Substitutions in a minibinder directed at regulator of ribonuclease activity A

Target, regulator of ribonuclease activity A: MKYDTSDLCDIYHEEVNVVEPLFSNFGGRTSFGGKITTVKCFEDNGLLFDLLEENGLGRVLVVDGGGSVRRALINAELAELALKNEWEGIVVYGAVRQVDDLAELDIGIQAMAAIPVGAADEGVGESDIRVNFGGVTFFSGDHLYADNTGIILSEDPLDIE

Starting binder, 79 residues: MTTSEHLARAREALAGMAEDPLAAFQRISAHDDEAYRLLEGARHSPDASPEEIEHLERDLEQLEQVYREFGPRSKELRR

Predicted starting complex, target first:
């Protein structure tokens, strides 16, 4: 599905929250959206492997990495896993690496920065809890829409038709 | 500061949000993030009791309700 966040804001401005413009797309899919699953983890991507192994059809993973850009939470292996399991995209309040590989994958990957240093894999963190970044609170089950202009969030699914 | 104190401060920010909703959001979010850090610290401590962890979890659940009240109020104020 191709979304236009500018059009959605014009139509649904009372229903959407606009995420602050802190992110760039590193993935090969420029427009994506879906029901979100949240996860909070700090410089540790162990839970991301567990979550992205789930069936991701119609889903977007929202990762609160605390805004740390010192270690990448998303790497090529995780993005390939997400694509294999049909995830629509990943939004990372944090950093990614192996960005040349990410760009070849048909998945959305919005993140703050690229850094070549990888995260720990201890599984520290928690999923399906509220996360706060970009001036927006994200709850698992909310609906996210993203393109290269920006990211918006809605409690209920928007009528794209 | 305890999770109960963070919850109380978040409730104060919610009550005063009409004056500056962005500042209220920032205050609520700071308290929520710190409350979560305290819970995670307790979960990884060998000394924390299950009762202590349950208390912290209950405060975080109440912080969630602060956000669920904040959102609709914030949208109303944007009109």
């Amino acid at each position: 599905m191709k979304y236009d966040t500018s059009d959605l804001c014009d139509i649904y401005h009372e229903e959407v929250n606009v995420v602050e413009p802190l992110f760039s797309n590193f993935g090969g899919r420029t427009s994506f959206g879906g029901k979100i699953t949240t996860v909070k983890c700090f410089e540790d991507n162990g839970l991301l492997f567990d979550l992205l192994e789930e069936n991701g059809l119609g889903r977007v993973l929202v990762v609160d990495g605390g805004g740390s850009v010192r270690r990448a939470l998303i790497n090529a292996e995780l993005a390939e896993l997400a694509l294999k399991n049909e995830w629509e995209g990943i939004v990372v309040y944090g950093a990614v690496r192996q960005v040349d590989d990410l760009a070849e994958l048909d998945i959305g990957i919005q993140a703050m920065a690229a850094i070549p240093v990888g995260a720990a894999d201890e599984g520290v963190g928690e999923s399906d809890i509220r996360v706060n970044f970009g001036g927006v609170t994200f709850f698992s089950g909310d609906h996210l829409y993203a393109d290269n202009t920006g990211i918006i969030l809605s409690e209920d699914p928007l009528d794209i038709e | 500061m305890t999770t109960s104190e963070h919850l109380a401060r978040a409730r104060e920010a919610l009550a005063g949000m009409a004056e500056d909703p962005l500042a209220a959001f920032q205050r609520i979010s700071a308290h929520d993030d710190e409350a979560y850090r305290l819970l995670e610290g307790a979960r990884h401590s060998p000394d924390a009791s299950p009762e202590e962890i349950e208390h912290l979890e209950r405060d975080l659940e109440q912080l969630e309700q602060v956000y669920r009240e904040f959102g609709p109020r914030s949208k109303e104020l944007r009109r």

The target site combines strand residues, including Lys40, Asn132 and Asp142, with loops bearing Glu14, Asn17, Glu126, Arg130 and Phe139. All structures and binding effects here come from computational prediction, not experiment. The starting binder, the initial running best, cannot be placed reliably on the target.

Trial 1 changes binder aspartate 32 to phenylalanine, leucine 63 to lysine, glutamate 64 to asparagine and arginine 79 to tyrosine, none with known contacts. The predicted consequence is weakened binding. Placement remains uncertain, so no contact explains the decline.

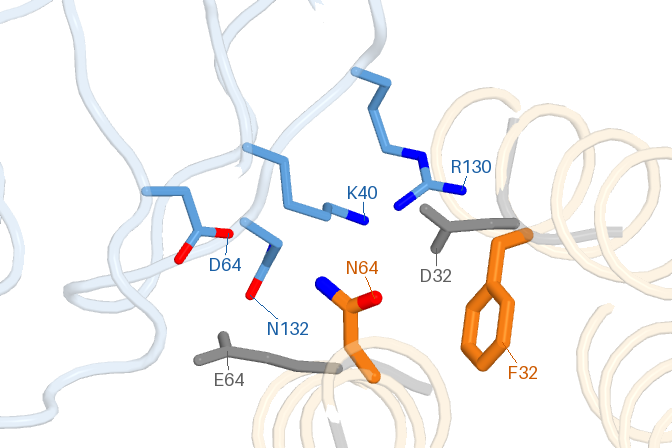
Glutamate 64 to asparagine and aspartate 32 to phenylalanine (old side chains gray, overlaid on the new pose; new ones orange), with target Arg130 and Asn132 (blue). Only one of the repeated predictions is pictured each time, with dashes for its possible hydrogen bonds; the discussion ignores those that don't recur across predictions.

Trial 2 changes leucine 63 and lysine 75, both in helix 3 and without defined partners, to histidine. With this pair, modelled binding suffers. Again no dependable pose offers a reason, and the starting design stays.

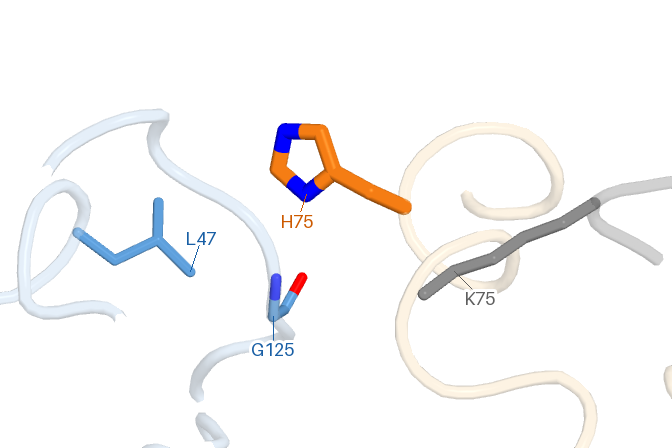
Lysine 75 to histidine, overlaid on the new pose, with target Leu47 and Gly125.

Trial 3 changes glutamate 40 to phenylalanine in helix 2, and tyrosine 67 to leucine, serine 74 to glutamine and arginine 78 to tyrosine in helix 3. Their earlier contacts are unknown. The variant shows a large predicted affinity gain and becomes the running best. A defined pose emerges: Phe40 rests against target Glu126, Leu67 grazes target Arg130, Asn132 and Thr137, Gln74 hydrogen-bonds to target Asn17 and the Val18 backbone, and Tyr78 lies against that valine. Removing an acid beside target Glu126 may help, but no substitution is isolated.

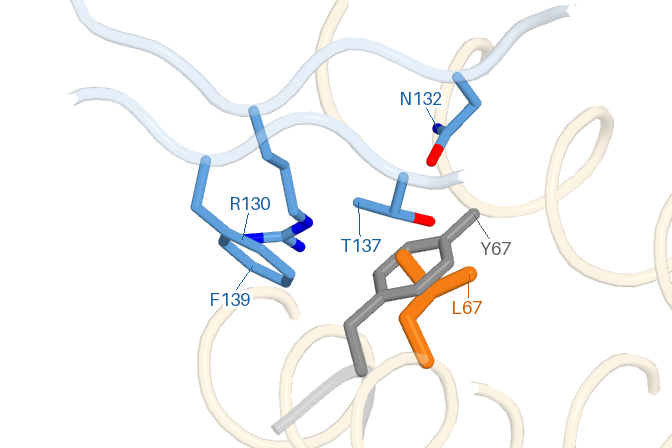
Tyrosine 67 to leucine, with target Arg130, Asn132 and Thr137.

Trial 4 changes leucine 60 to proline and phenylalanine 70 to leucine. The Leu60 backbone hydrogen-bonds to target Arg130, and Phe70 skims target Gly135. The computed consequence is greatly weakened binding. The pose becomes uncertain, plausibly because proline distorts helix 3.

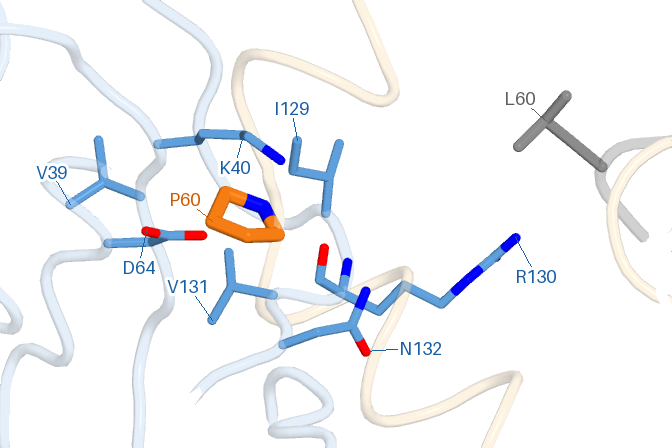
Leucine 60 to proline, overlaid on the earlier pose, with target Ile129 and Arg130.

Trial 5 changes aspartate 32 to asparagine, tyrosine 36 to leucine, phenylalanine 40 to tryptophan and glutamate 64 to asparagine. Both acids form salt bridges with target Arg130, and both rings meet target Glu126. Here predicted binding suffers badly. No reliable pose survives, perhaps because neutral amides cannot balance the arginine's charge.

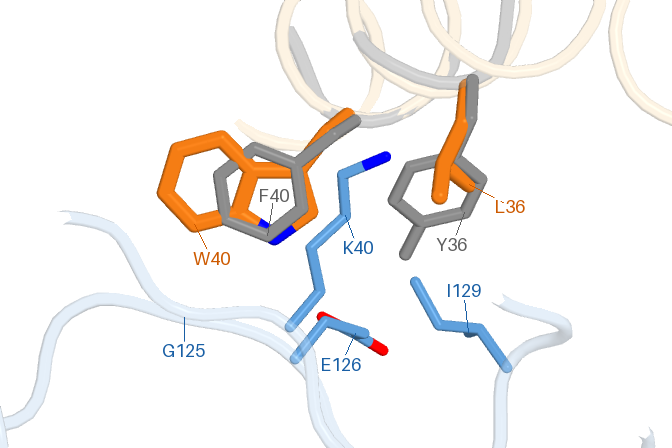
Tyrosine 36 to leucine and phenylalanine 40 to tryptophan, overlaid on the earlier pose, with target Glu126 and Ile129.

Trial 6 changes leucine 22 to glutamate and lysine 75 to arginine. Leu22 brushes target Glu20, while Lys75 lies along target Glu14 to Asn17, hydrogen-bonding to the latter. The variant gains predicted affinity and becomes the running best. Arg75 adds a hydrogen bond to the target Glu14 backbone, and binder Arg68 gains a salt bridge with target Asp142, although binder Gln74 and Tyr78 lose packing. The new bonds may outweigh repulsion between Glu22 and target Glu20.

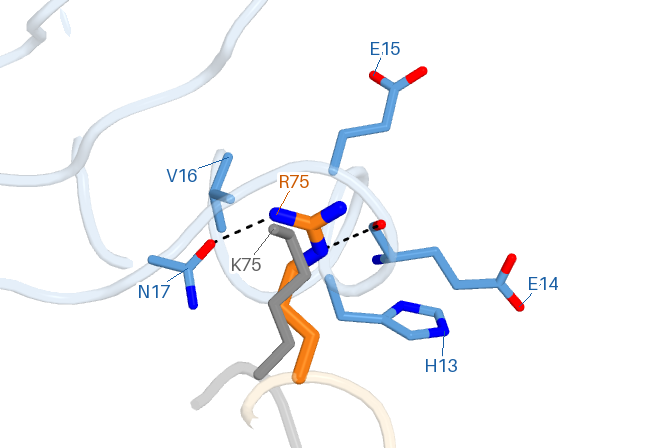
Lysine 75 to arginine, with target Glu14 through Asn17.

Trial 7 changes glutamate 64 to methionine and arginine 68 to valine. The originals pair with target Arg130 and Asp142, respectively, and both lean on target Phe139. The expected consequence is much weaker binding. Met64 still touches both partners, while Val68 scarcely reaches the ring. Both salt bridges vanish, suggesting that nonpolar contact cannot replace charge pairing here.

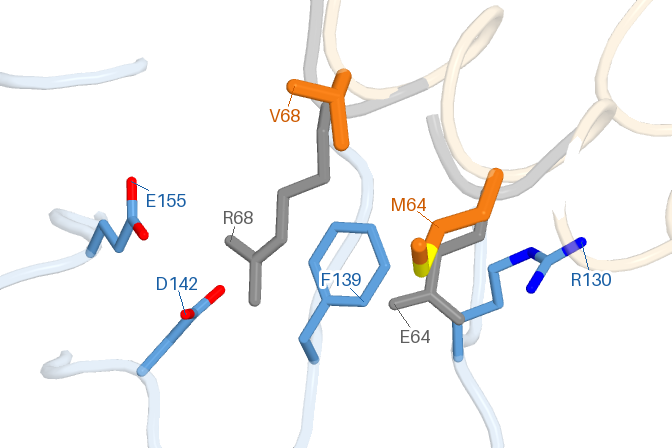
Glutamate 64 to methionine and arginine 68 to valine, with target Arg130, Phe139 and Asp142.

Trial 8 changes phenylalanine 25 to alanine and glutamate 64 to aspartate. Phe25 covers target Asn132, Gly135 and Val136, and Glu64 spans target Arg130 and Phe139. With these shorter residues, modelled binding suffers severely. Ala25 has no stable contact, and binder Asp64 keeps its salt bridge but misses target Phe139. Binder Arg68 also loses its bridge. Side-chain reach therefore seems to matter alongside charge.

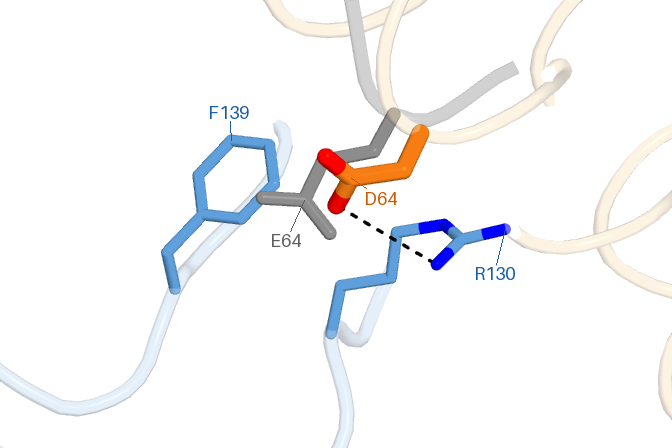
Glutamate 64 to aspartate, with target Arg130 and Phe139.

Trial 9 changes serine 29 to glycine, tyrosine 36 to methionine, arginine 68 to methionine and arginine 75 to glutamine. Their target partners include Asn132, Glu126, Asp142 and Asn17, respectively. The variant shows a large predicted affinity loss. Met36 settles against target Arg130, but the other three make only glancing contacts. The lost salt bridge and hydrogen bonds of helix 3 are a likely cause.

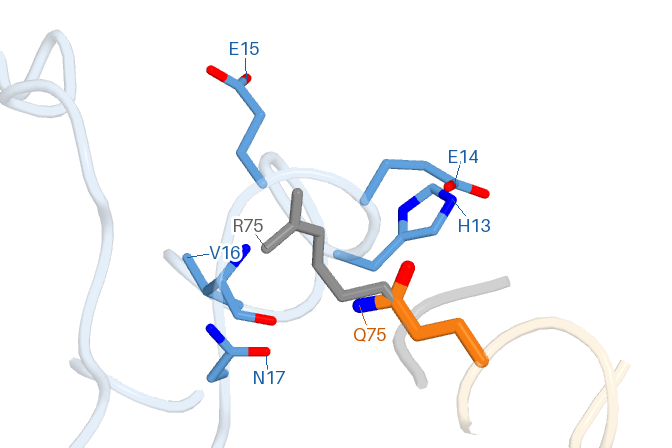
Arginine 75 to glutamine, with target His13, Glu14 and Val16.

Trial 10 changes phenylalanine 40 to aspartate and arginine 75 to lysine. Phe40 now only brushes target Glu126, and Arg75 bonds to target Glu14 and Asn17. The predicted consequence is roughly preserved binding, and the running best stays. Asp40 sits near the like-charged target Glu126, while Lys75 hydrogen-bonds to target Asn17 and the Val16 backbone. Either base apparently suits that loop, and tolerance of Asp40 argues against charge relief as the main explanation for trial 3.

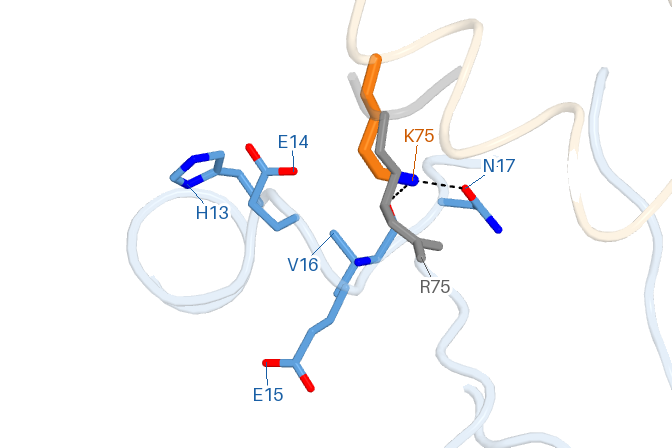
Arginine 75 to lysine, with target His13 through Asn17.

Trial 11 changes phenylalanine 25 to tyrosine, aspartate 32 to serine, aspartate 33 to asparagine and tyrosine 36 to glycine, all in helix 2. The acids pair with target Arg130 and Lys40, respectively, and both hydrogen-bond to target Asn132. The rings' partners include target Val136 and Ile129. For this set, computed binding suffers heavily. Placement becomes unreliable, possibly because the helix loses both salt bridges and gains a flexible glycine.

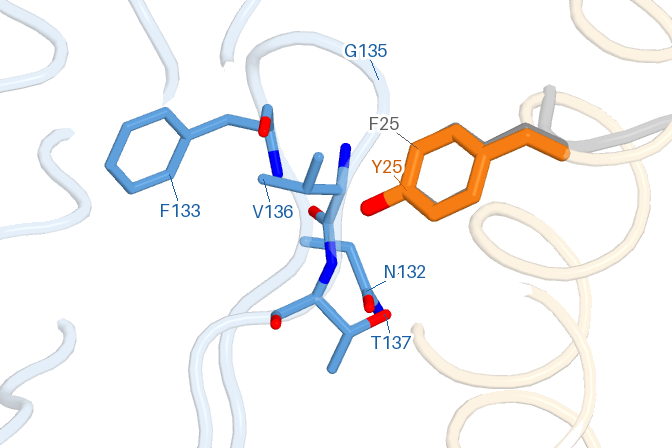
Phenylalanine 25 to tyrosine, overlaid on the earlier pose, with target Asn132, Gly135 and Val136.

Trial 12 changes serine 29 to glutamine, leucine 60 to tyrosine, arginine 75 to histidine and arginine 79 to tyrosine. The first two contact target Asn132 and Arg130, respectively, and both arginines engage target Glu14. Predicted affinity falls steeply. The pose is unresolved, but removing two positive charges beside an acidic loop is a plausible cause.

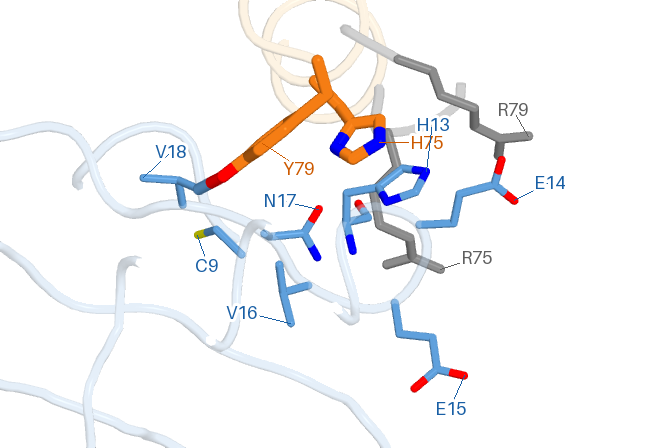
Arginine 75 to histidine and arginine 79 to tyrosine, with target Glu14, Glu15 and Asn17.

Trial 13 changes aspartate 32 to histidine, phenylalanine 40 to arginine, arginine 68 to valine and arginine 75 to tyrosine. The originals meet target Arg130, Glu126, Asp142 and Glu14, respectively. The modelled consequence is sharply weakened binding. New contacts cannot be assigned, though losing three complementary charges probably contributes.

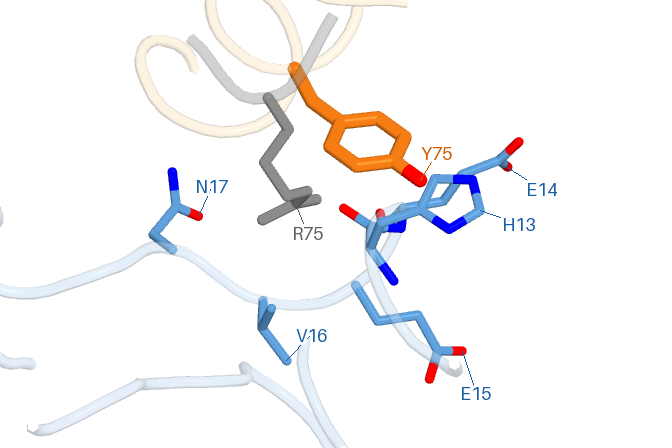
Arginine 75 to tyrosine, overlaid on the earlier pose, with target Glu14 through Asn17.

Trial 14 changes serine 29 to asparagine and arginine 68 to methionine. Ser29 sits against target Asn132, and Arg68 engages target Phe139 and Asp142. On this pairing, predicted binding suffers greatly. No trustworthy pose remains, and either crowding at position 29 or the missing salt bridge could be responsible.

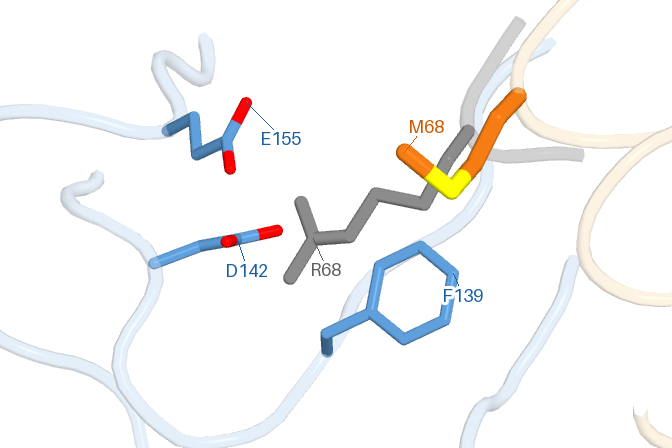
Arginine 68 to methionine, with target Phe139, Asp142 and Glu155.

Trial 15 changes serine 29 to glycine and tyrosine 36 to glutamine. Ser29 adjoins target Asn132, while Tyr36 touches target Ile129 and hydrogen-bonds to target Glu126. The variant gains predicted affinity and becomes the running best. Gly29 makes only faint contact, but Gln36 keeps the isoleucine contact and hydrogen-bonds to the target Arg130 backbone. Binder Asp32 and Leu67 also close against that arginine, while binder Gly71 and Gln74 lose hydrogen bonds to target Asn17. Smaller side chains may permit closer seating, although Gly29 does not rescue trial 9 and neither substitution is tested alone.

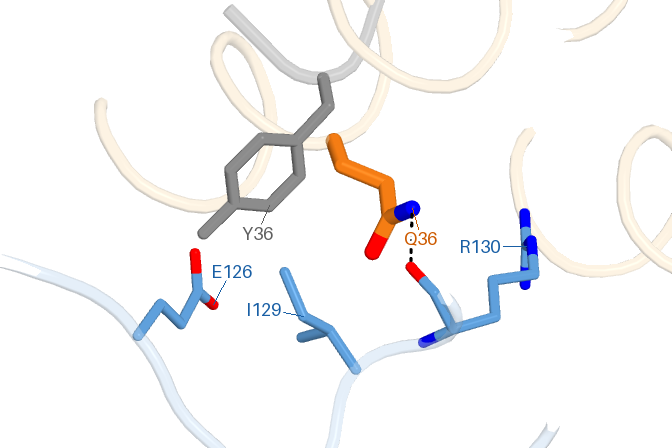
Tyrosine 36 to glutamine, with target Glu126, Ile129 and Arg130.

Trial 16 changes phenylalanine 25 to glutamine and phenylalanine 70 to valine. Phe25 covers target Asn132, Gly135 and Val136, and Phe70 grazes the same glycine. The expected consequence is weakened binding. Gln25 retains only the glycine contact and Val70 has no lasting one, so lost aromatic surface probably explains the decline.

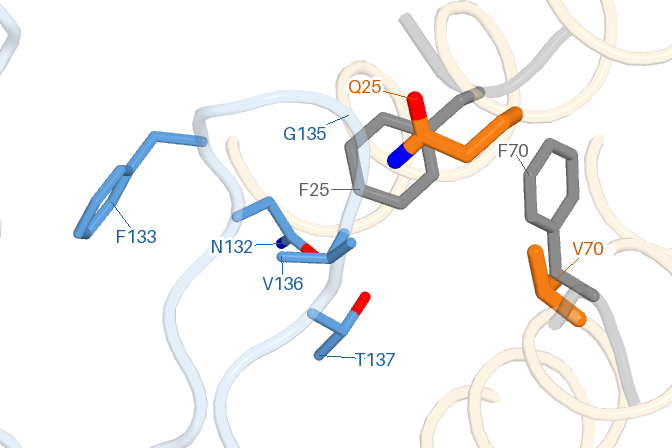
Phenylalanine 25 to glutamine and phenylalanine 70 to valine, with target Asn132, Gly135 and Val136.

The overall best carries the substitutions of trials 3, 6 and 15, has a confidently modelled interface, and is predicted to bind far better than the start.

Final binder: MTTSEHLARAREALAGMAEDPEAAFQRIGAHDDEAQRLLFGARHSPDASPEEIEHLERDLEQLEQVLREFGPRQRELYR

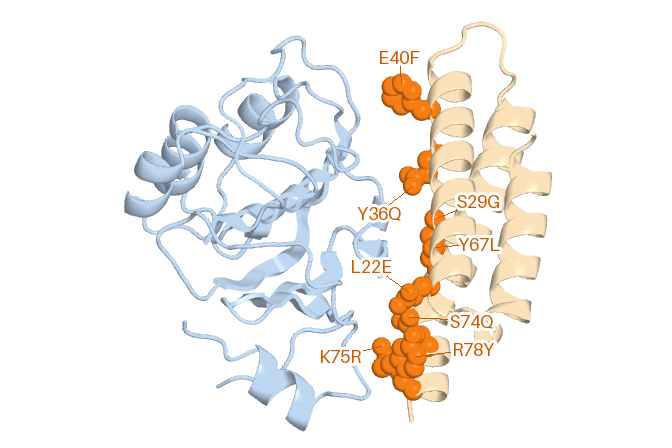
The final complex, with the target pale blue, the binder pale orange and substituted side chains as orange spheres.

The predictions favor complementary charges along helices 2 and 3. Binder Asp32 and Glu64 pair with target Arg130, Asp33 with target Lys40, and Arg68 with target Asp142 and Glu155. Arginine or lysine at binder position 75, together with terminal Arg79, suits the target's acidic Glu14 loop. They also favor binder Phe25 over target Gly135 and Val136, Leu67 against target Thr137, a small residue at 29, and Gln36 reaching the target backbone, while binder position 40 appears permissive. Because substitutions always come in groups, individual roles remain inferences. With that caveat, the predictions argue against neutralizing the paired charges, shortening Glu64, replacing Phe25, enlarging residue 29 or placing proline in helix 3.